Researcher: The starting design is a 64-residue minibinder against an effector-binding domain-containing protein from Oceanotoga teriensis.

Target: MNESITIENVEPLKVASINYEGILKGANKFFPKIFKSIKGQNNGAPFFNYYFFDKNNQMAKIELCVPTNEIPNNNSIESKTIKGGLFLCKTHKGSYSNLQKSYEELTIYAEEHNLKLSTPWREIFVKGPGLFLKGNEDNYITLIQIPILEE

Starting binder: NNISPAVQKDIRELQEELTELETQLAEVAAIPSTGENAGDKKMMEFMLKTMIIFTKVAIAKLEA

Predicted structure:
Amino acid sequence: MNESITIENVEPLKVASINYEGILKGANKFFPKIFKSIKGQNNGAPFFNYYFFDKNNQMAKIELCVPTNEIPNNNSIESKTIKGGLFLCKTHKGSYSNLQKSYEELTIYAEEHNLKLSTPWREIFVKGPGLFLKGNEDNYITLIQIPILEE
Amino acid sequence: NNISPAVQKDIRELQEELTELETQLAEVAAIPSTGENAGDKKMMEFMLKTMIIFTKVAIAKLEA
């Protein structure tokens, strides 16, 4: 079993966000608006908060989230607190092309431990590409967090 | 895994956008950081890095 899988109680998180529903590739162009609205004053890694993703047609329902204490100065950008709670977490090391395998491992873990998983789930890009890291995908770190339903 | 021609076209377009974003990041990174422009430079670099991340993720999800 992958020892990078944990169950964590995650704290609530204040974000500047935009809701996006559509083909996933179209979402990227909204990040400049978020960063400008908070004057670049993020205090954590950006992430997608997924309510839905269809691999076959790439349709997504997501929130583009940037952690911040700033109040956005643009009416189309939400200031909100993303709920915390109990999450199944996996640290994904390496290329984004392998993310699907990490989700499969999380699914298997949940089945083996009788955990009921919910939405929205997060992909948090703790360490990603930049000029220095462009060619070294082995060093990317993505935190996947999936809510666990408590009964 | 056989990727359809429509999806291959989408991947190529994203790869072109990725190349442009990486070029823009390199250009911004090469600007000397002065006290007056240091905040704007840092914001632009972080914004471009974020857009590069999501472009790469979009490619990866198309290829999956």

How does it sit?

Modeller: Every structure and binding effect here is predicted from computer-built interfaces, not measured. Residues are the binder's unless I mark them as the target's.

Helix 2 supplies most of the interface. Phe46, Met47, Thr50, Met51, Ile53, Phe54 and Val57 cover a largely nonpolar target surface that includes Phe31, Pro32, Phe35, Phe48, Tyr96 and Phe125. Lys56 and Lys61 form salt bridges with target Glu137 and Glu123, respectively. On helix 1, Asp10 and Glu13 pair with target Lys25. This design is our baseline until a mutant improves on it.

Researcher: Judge K56V/K61F: does binding drop?

Modeller: Yes, predicted binding drops. Val56 still touches target Tyr96, and Phe61 lies against target Tyr50 and Phe53, but both salt bridges disappear. Nonpolar contact apparently cannot replace what the two lysines supply together.

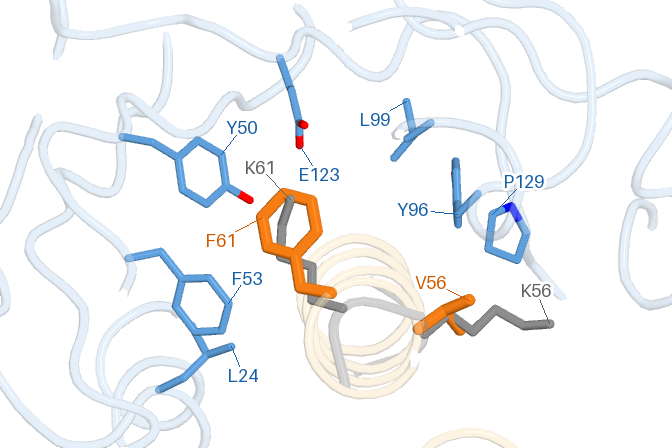
K56V/K61F near target Tyr50, Phe53, Tyr96 and Glu123, with old side chains gray, new ones orange and target residues blue. Here and below, any dashes link polar atoms that lie close in one sampled model; the description keeps to bonds found in a majority of the models.

Researcher: Classify E17R/L21N: enhancing, neutral or detrimental?

Modeller: Detrimental, by prediction. Both original helix 1 residues only graze target Asn28. Arg17 hydrogen-bonds to the backbone of target Lys25, but Asn21 finds no lasting contact, and Met51 stops packing against target Asn28.

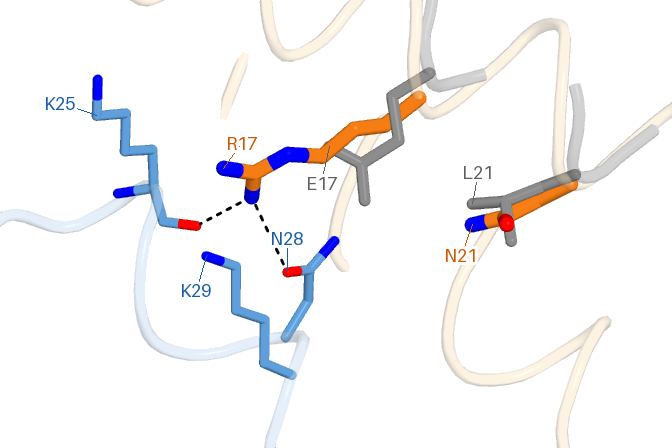
E17R/L21N beside target Lys25, Asn28 and Lys29.

Researcher: Say what M51Q/L62R does to the interaction.

Modeller: It greatly loosens the modelled interaction. In the baseline, Met51 rests against target Asn28 and Pro32, and Leu62 against target Gln58. Both become polar, and the mutant cannot be placed reliably, so its contacts are unknown.

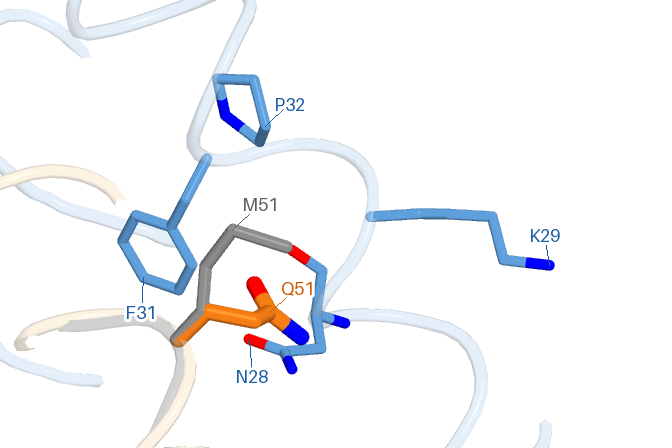
M51Q laid onto the baseline pose, near target Asn28, Phe31 and Pro32.

Researcher: Does M51T/K56F strengthen the binder's hold?

Modeller: No, predicted binding gets much weaker. The shorter Thr51 hardly reaches target Asn28 and Pro32. Phe56 stays against target Tyr96 and Pro129 but cannot form lysine's salt bridge. Either loss could contribute.

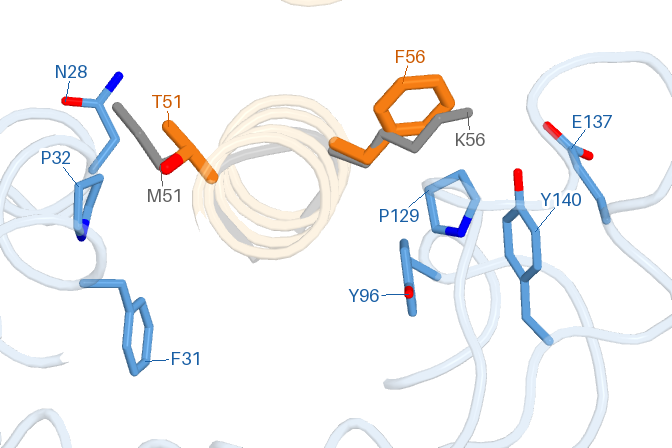
M51T/K56F with target Asn28, Pro32, Tyr96 and Glu137.

Researcher: Does K61E/L62N make the binder stickier?

Modeller: No, it is predicted to be far less sticky, with no dependable placement. Lys61 pairs with target Glu123, so a glutamate there may be repelled, although replacing Leu62 beside target Gln58 could also matter.

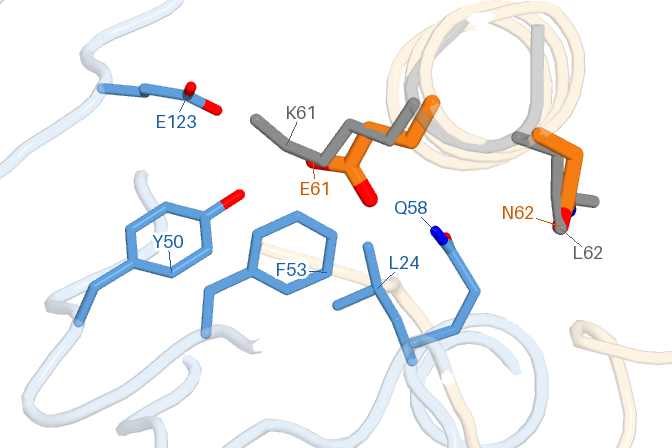
K61E/L62N overlaid on the baseline pose, near target Phe53, Gln58 and Glu123.

Researcher: Does I52L/F54R bind more tightly or more loosely than the baseline?

Modeller: Far more loosely, in the prediction, and no convincing complex emerges. Ile52 originally touches target Pro129, while Phe54 nestles against target Phe31, Phe48 and Phe125. Burying arginine's charge among those rings is plausibly the larger cost.

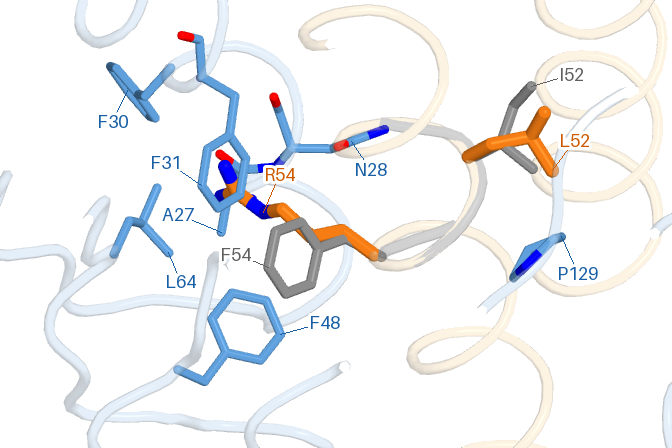
I52L/F54R superimposed on the baseline pose, with target Phe31, Phe48 and Pro129.

Researcher: Judge V57Y/A64E: does binding drop?

Modeller: Yes, computed binding drops. Tyr57 keeps valine's partners and reaches further, hydrogen-bonding to target Tyr50 and Glu123. However, Lys61 loses its bridge to that glutamate, Phe54 changes partners, and the terminal residue loses its backbone hydrogen bond to target Lys55. The larger ring may gain contacts at its neighbours' expense.

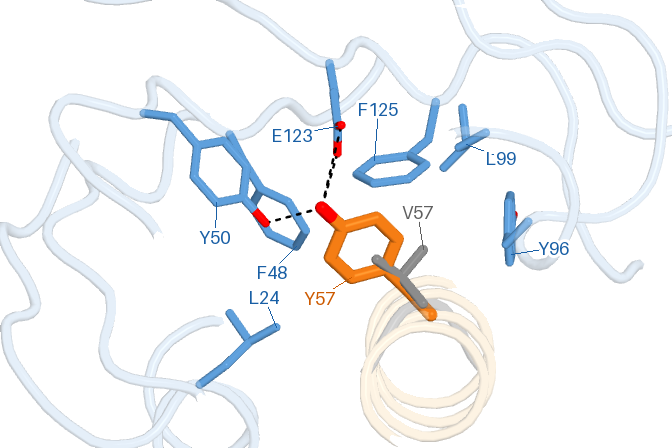
V57Y among target Tyr50, Tyr96, Glu123 and Phe125.

Researcher: Is L14Y/K56F enhancing, neutral or detrimental?

Modeller: Strongly detrimental to predicted affinity. Tyr14 leans on target Lys25 just as leucine does. Phe56 exchanges the bridge to target Glu137 for contact with target Lys134. These changes alone do not explain so large a drop.

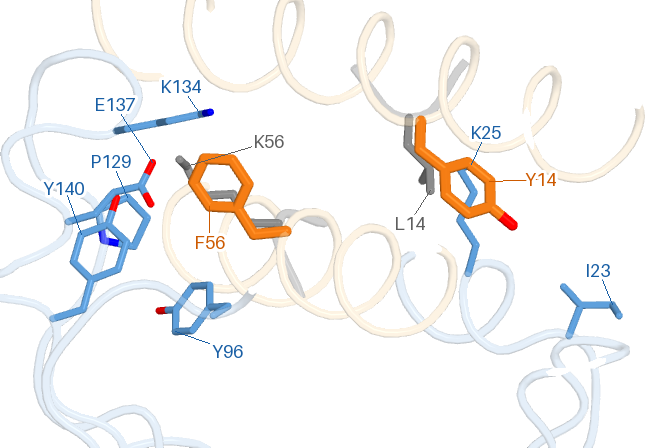
L14Y/K56F with target Lys25, Tyr96, Lys134 and Glu137.

Researcher: Say what M47L/K56I does to the interaction.

Modeller: Nothing notable; the predicted interaction holds, and the baseline stays. Leu47 keeps methionine's contacts with target Pro32 and Phe35 and adds target Phe31. Ile56 retains only target Tyr96. Either the lost salt bridge is dispensable or Leu47 compensates for it.

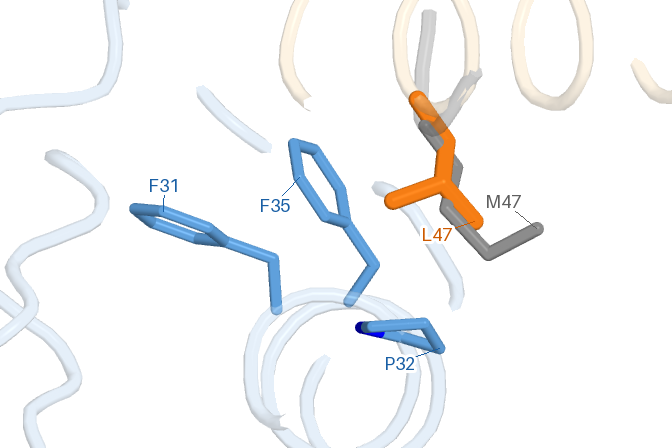
M47L against target Phe31, Pro32 and Phe35.

Researcher: Does A60F/A64Q strengthen the hold?

Modeller: No, modelled binding gets weaker. Phe60 extends alanine's contact from target Tyr96 to target Ser97, and Gln64 preserves the backbone bond to target Lys55. Elsewhere, Asp10 and Lys56 lose their salt bridges, perhaps because the added bulk shifts the binder.

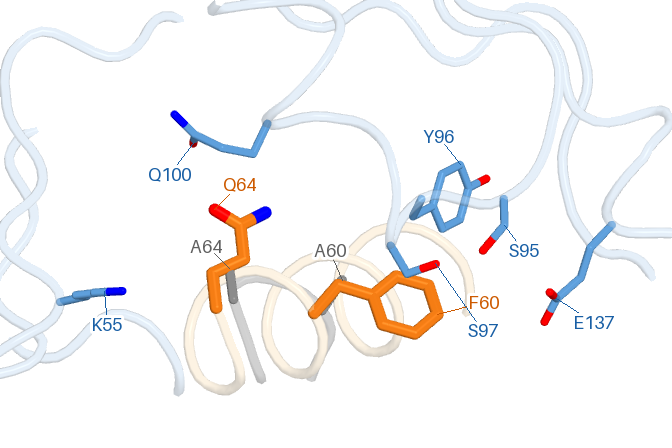
A60F/A64Q near target Lys55, Tyr96 and Ser97.

Researcher: Does E22D/V57I make it stickier?

Modeller: No, less sticky by prediction. Asp22 pairs with target Lys134, where glutamate has no regular partner, and Ile57 keeps valine's contacts with target Tyr96 and Phe125. Ala64 loses its backbone bond, but the contacts offer no clear explanation.

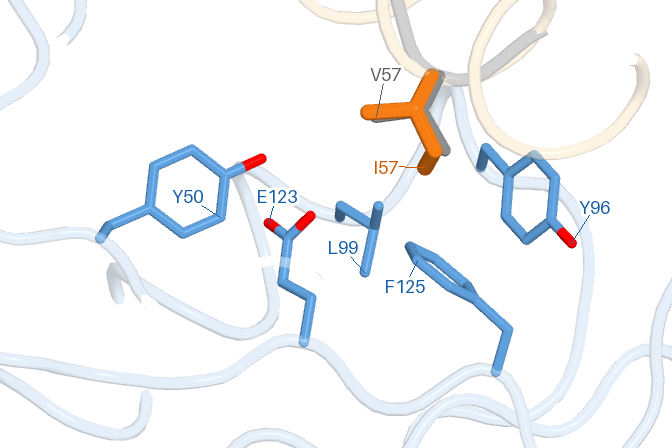
V57I beside target Tyr96 and Phe125.

Researcher: Does E22F/F46D bind more tightly or more loosely than the baseline?

Modeller: More tightly, by prediction, so it becomes the baseline. Phe22 gains contact with target Lys134. Asp46 still touches target Phe35 but gives up target Asn42 and Pro46. Met43 now reaches target Lys36, and Lys56 reaches target Tyr140. An acid may suit a region bearing target Lys36 and Lys39, though no salt bridge appears and neither mutation can be credited alone.

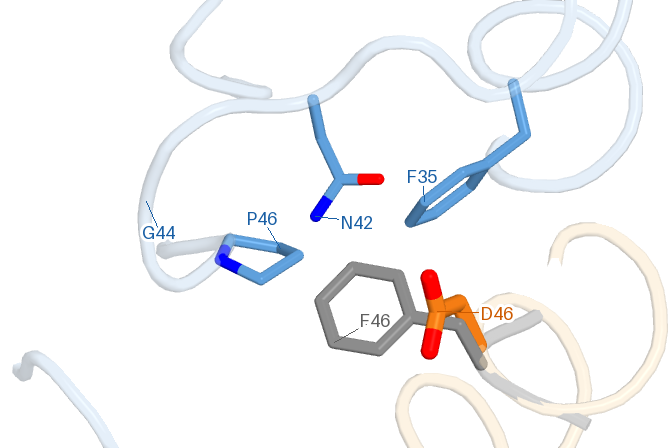
F46D near target Phe35, Asn42 and Pro46.

Researcher: Judge D10N/F22E: does binding drop?

Modeller: No, predicted binding climbs. Asn10 trades the salt bridge with target Lys25 for a hydrogen bond to target Gln58, while still touching the lysine. Position 22 returns to glutamate and loses its contact. Val7, Ala29 and Met51 gain target Gln58, Leu131 and Phe31, respectively, suggesting that the helices settle more snugly. The new baseline carries D10N and F46D.

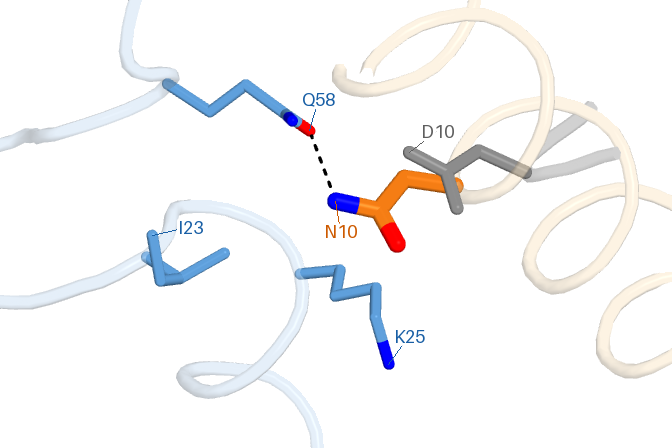
D10N with target Ile23, Lys25 and Gln58.

Researcher: Classify A58Q/L62N: enhancing, neutral or detrimental?

Modeller: Severely detrimental in the prediction, with no trustworthy placement. In the baseline, Ala58 meets target Leu24, and Leu62 meets target Phe53 and Gln58. Polar amides probably suit this partly oily patch poorly, and glutamine may crowd it.

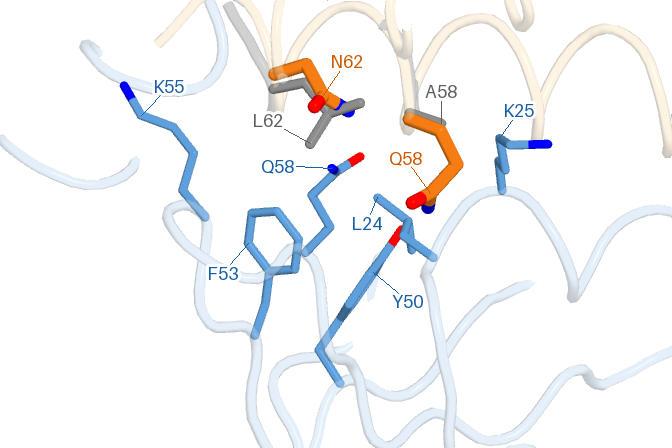
A58Q/L62N laid onto the baseline pose, near target Leu24, Phe53 and Gln58.

Researcher: Say what L14D/M51D does to the interaction.

Modeller: It loosens the computed interaction sharply. Asp51 hydrogen-bonds to target Asn28 but loses methionine's packing against target Phe31 and Pro32, a surface unlikely to welcome a short, charged group. Asp14 still touches target Lys25, while Asn10 loses its bond to target Gln58.

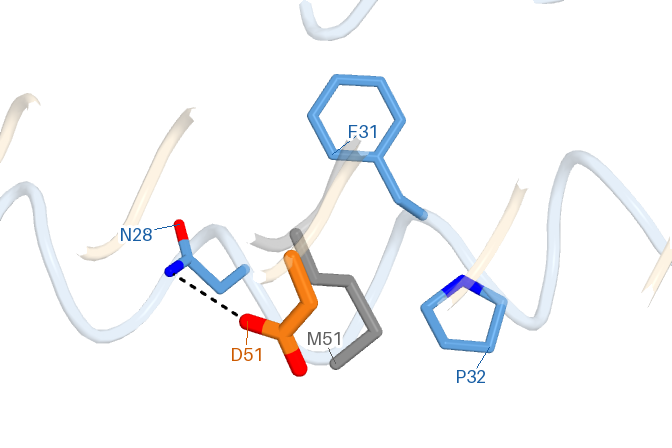
M51D beside target Asn28, Phe31 and Pro32.

Researcher: Does F54L/K56F strengthen the hold?

Modeller: No, binding is expected to get much weaker. Leu54 no longer reaches target Phe31 or Ile62, which may leave the aromatic patch underfilled. Phe56 keeps nonpolar contacts but forfeits the bridge to target Glu137 and a hydrogen bond to target Tyr140.

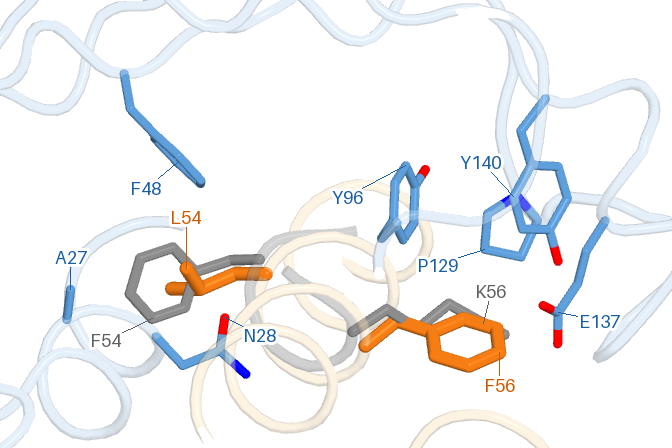
F54L/K56F with target Phe48, Tyr96, Glu137 and Tyr140.

Researcher: Does M47V/V57F make it stickier?

Modeller: No, less sticky as modelled. Val47 retains target Pro32 and Phe35. Phe57 leaves target Tyr96 and reaches target Tyr50, Leu99 and Glu123, while Ile53 loses target Phe48. As with tyrosine, a ring here may disturb the surrounding fit.

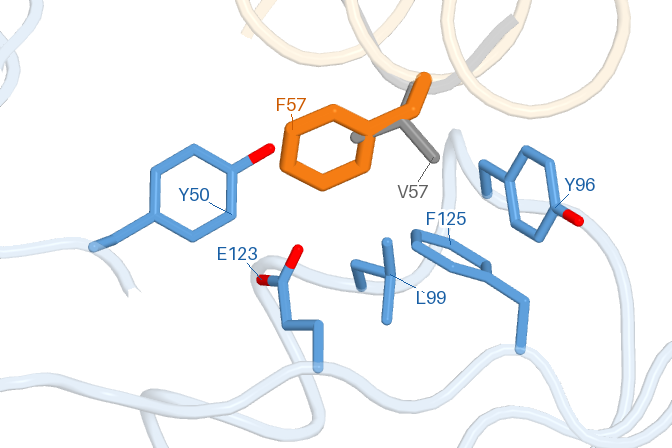
V57F among target Tyr50, Tyr96, Leu99 and Phe125.

Researcher: Does I53L/A58P bind more tightly or more loosely than the baseline?

Modeller: Much more loosely, by prediction, and its position on the target is uncertain. Ile53 normally fits against target Phe48, Tyr96, Phe125 and Pro129, and Ala58 against target Leu24. Proline may disrupt helix 2, though leucine's different branching could also contribute.

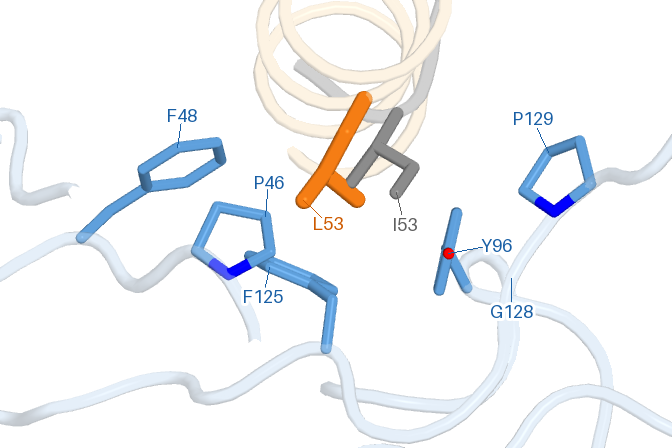
I53L overlaid on the baseline pose, with target Phe48, Tyr96, Phe125 and Pro129.

Researcher: Judge V7N/K61M: does binding drop?

Modeller: Yes, predicted binding drops steeply, leaving no reliable bound arrangement. In the baseline, Val7 touches target Gln58, and Lys61 lies along target Tyr50 and Phe53 while pairing with target Glu123. Methionine cannot make that pairing, a possible cause that remains entangled with V7N.

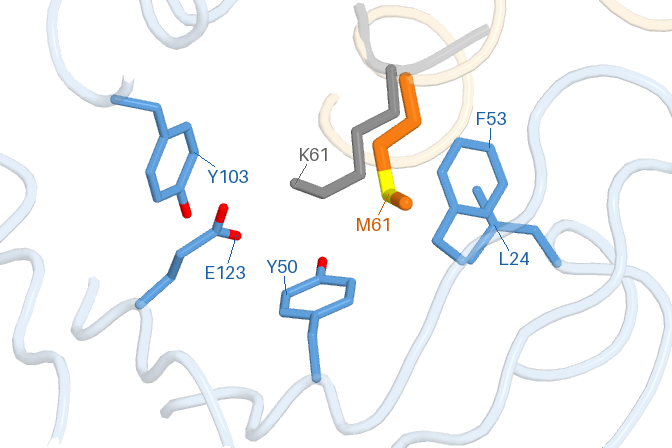
K61M superimposed on the baseline pose, near target Tyr50, Phe53 and Glu123.

Researcher: Which design comes out best?

Modeller: The one carrying D10N/F46D: NNISPAVQKNIRELQEELTELETQLAEVAAIPSTGENAGDKKMMEDMLKTMIIFTKVAIAKLEA

It is predicted to bind far better than the start, with a confidently modelled interface. Asn10 hydrogen-bonds to target Gln58, and in this final model Asp46 does so to target Asn42.

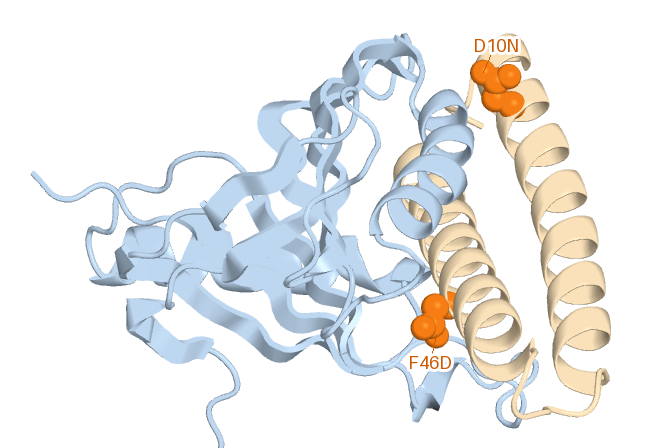
The final complex, with the target pale blue, the binder pale orange and the D10N and F46D side chains as orange spheres.

Researcher: What does this target want from a binder?

Modeller: The predictions favor a largely nonpolar helix face against the target's aromatic surface: methionine or possibly leucine at 47, a long methionine at 51, isoleucine at 53, phenylalanine at 54, compact valine and alanine at 57 and 58, and leucine at 62. Around it they favor polar partners, with Lys61 facing target Glu123, and Asn10 and Asp46 forming hydrogen bonds. Lysine suits 56, although isoleucine is tolerated alongside Leu47.

They disfavor polar replacements at 51 and 62, arginine or leucine at 54, extra bulk at 57, glutamine or proline at 58, phenylalanine at 56, and removing the positive charge at 61. Extra contacts alone do not ensure better predicted binding. Because the mutations come in pairs, each preference for a single position remains an inference.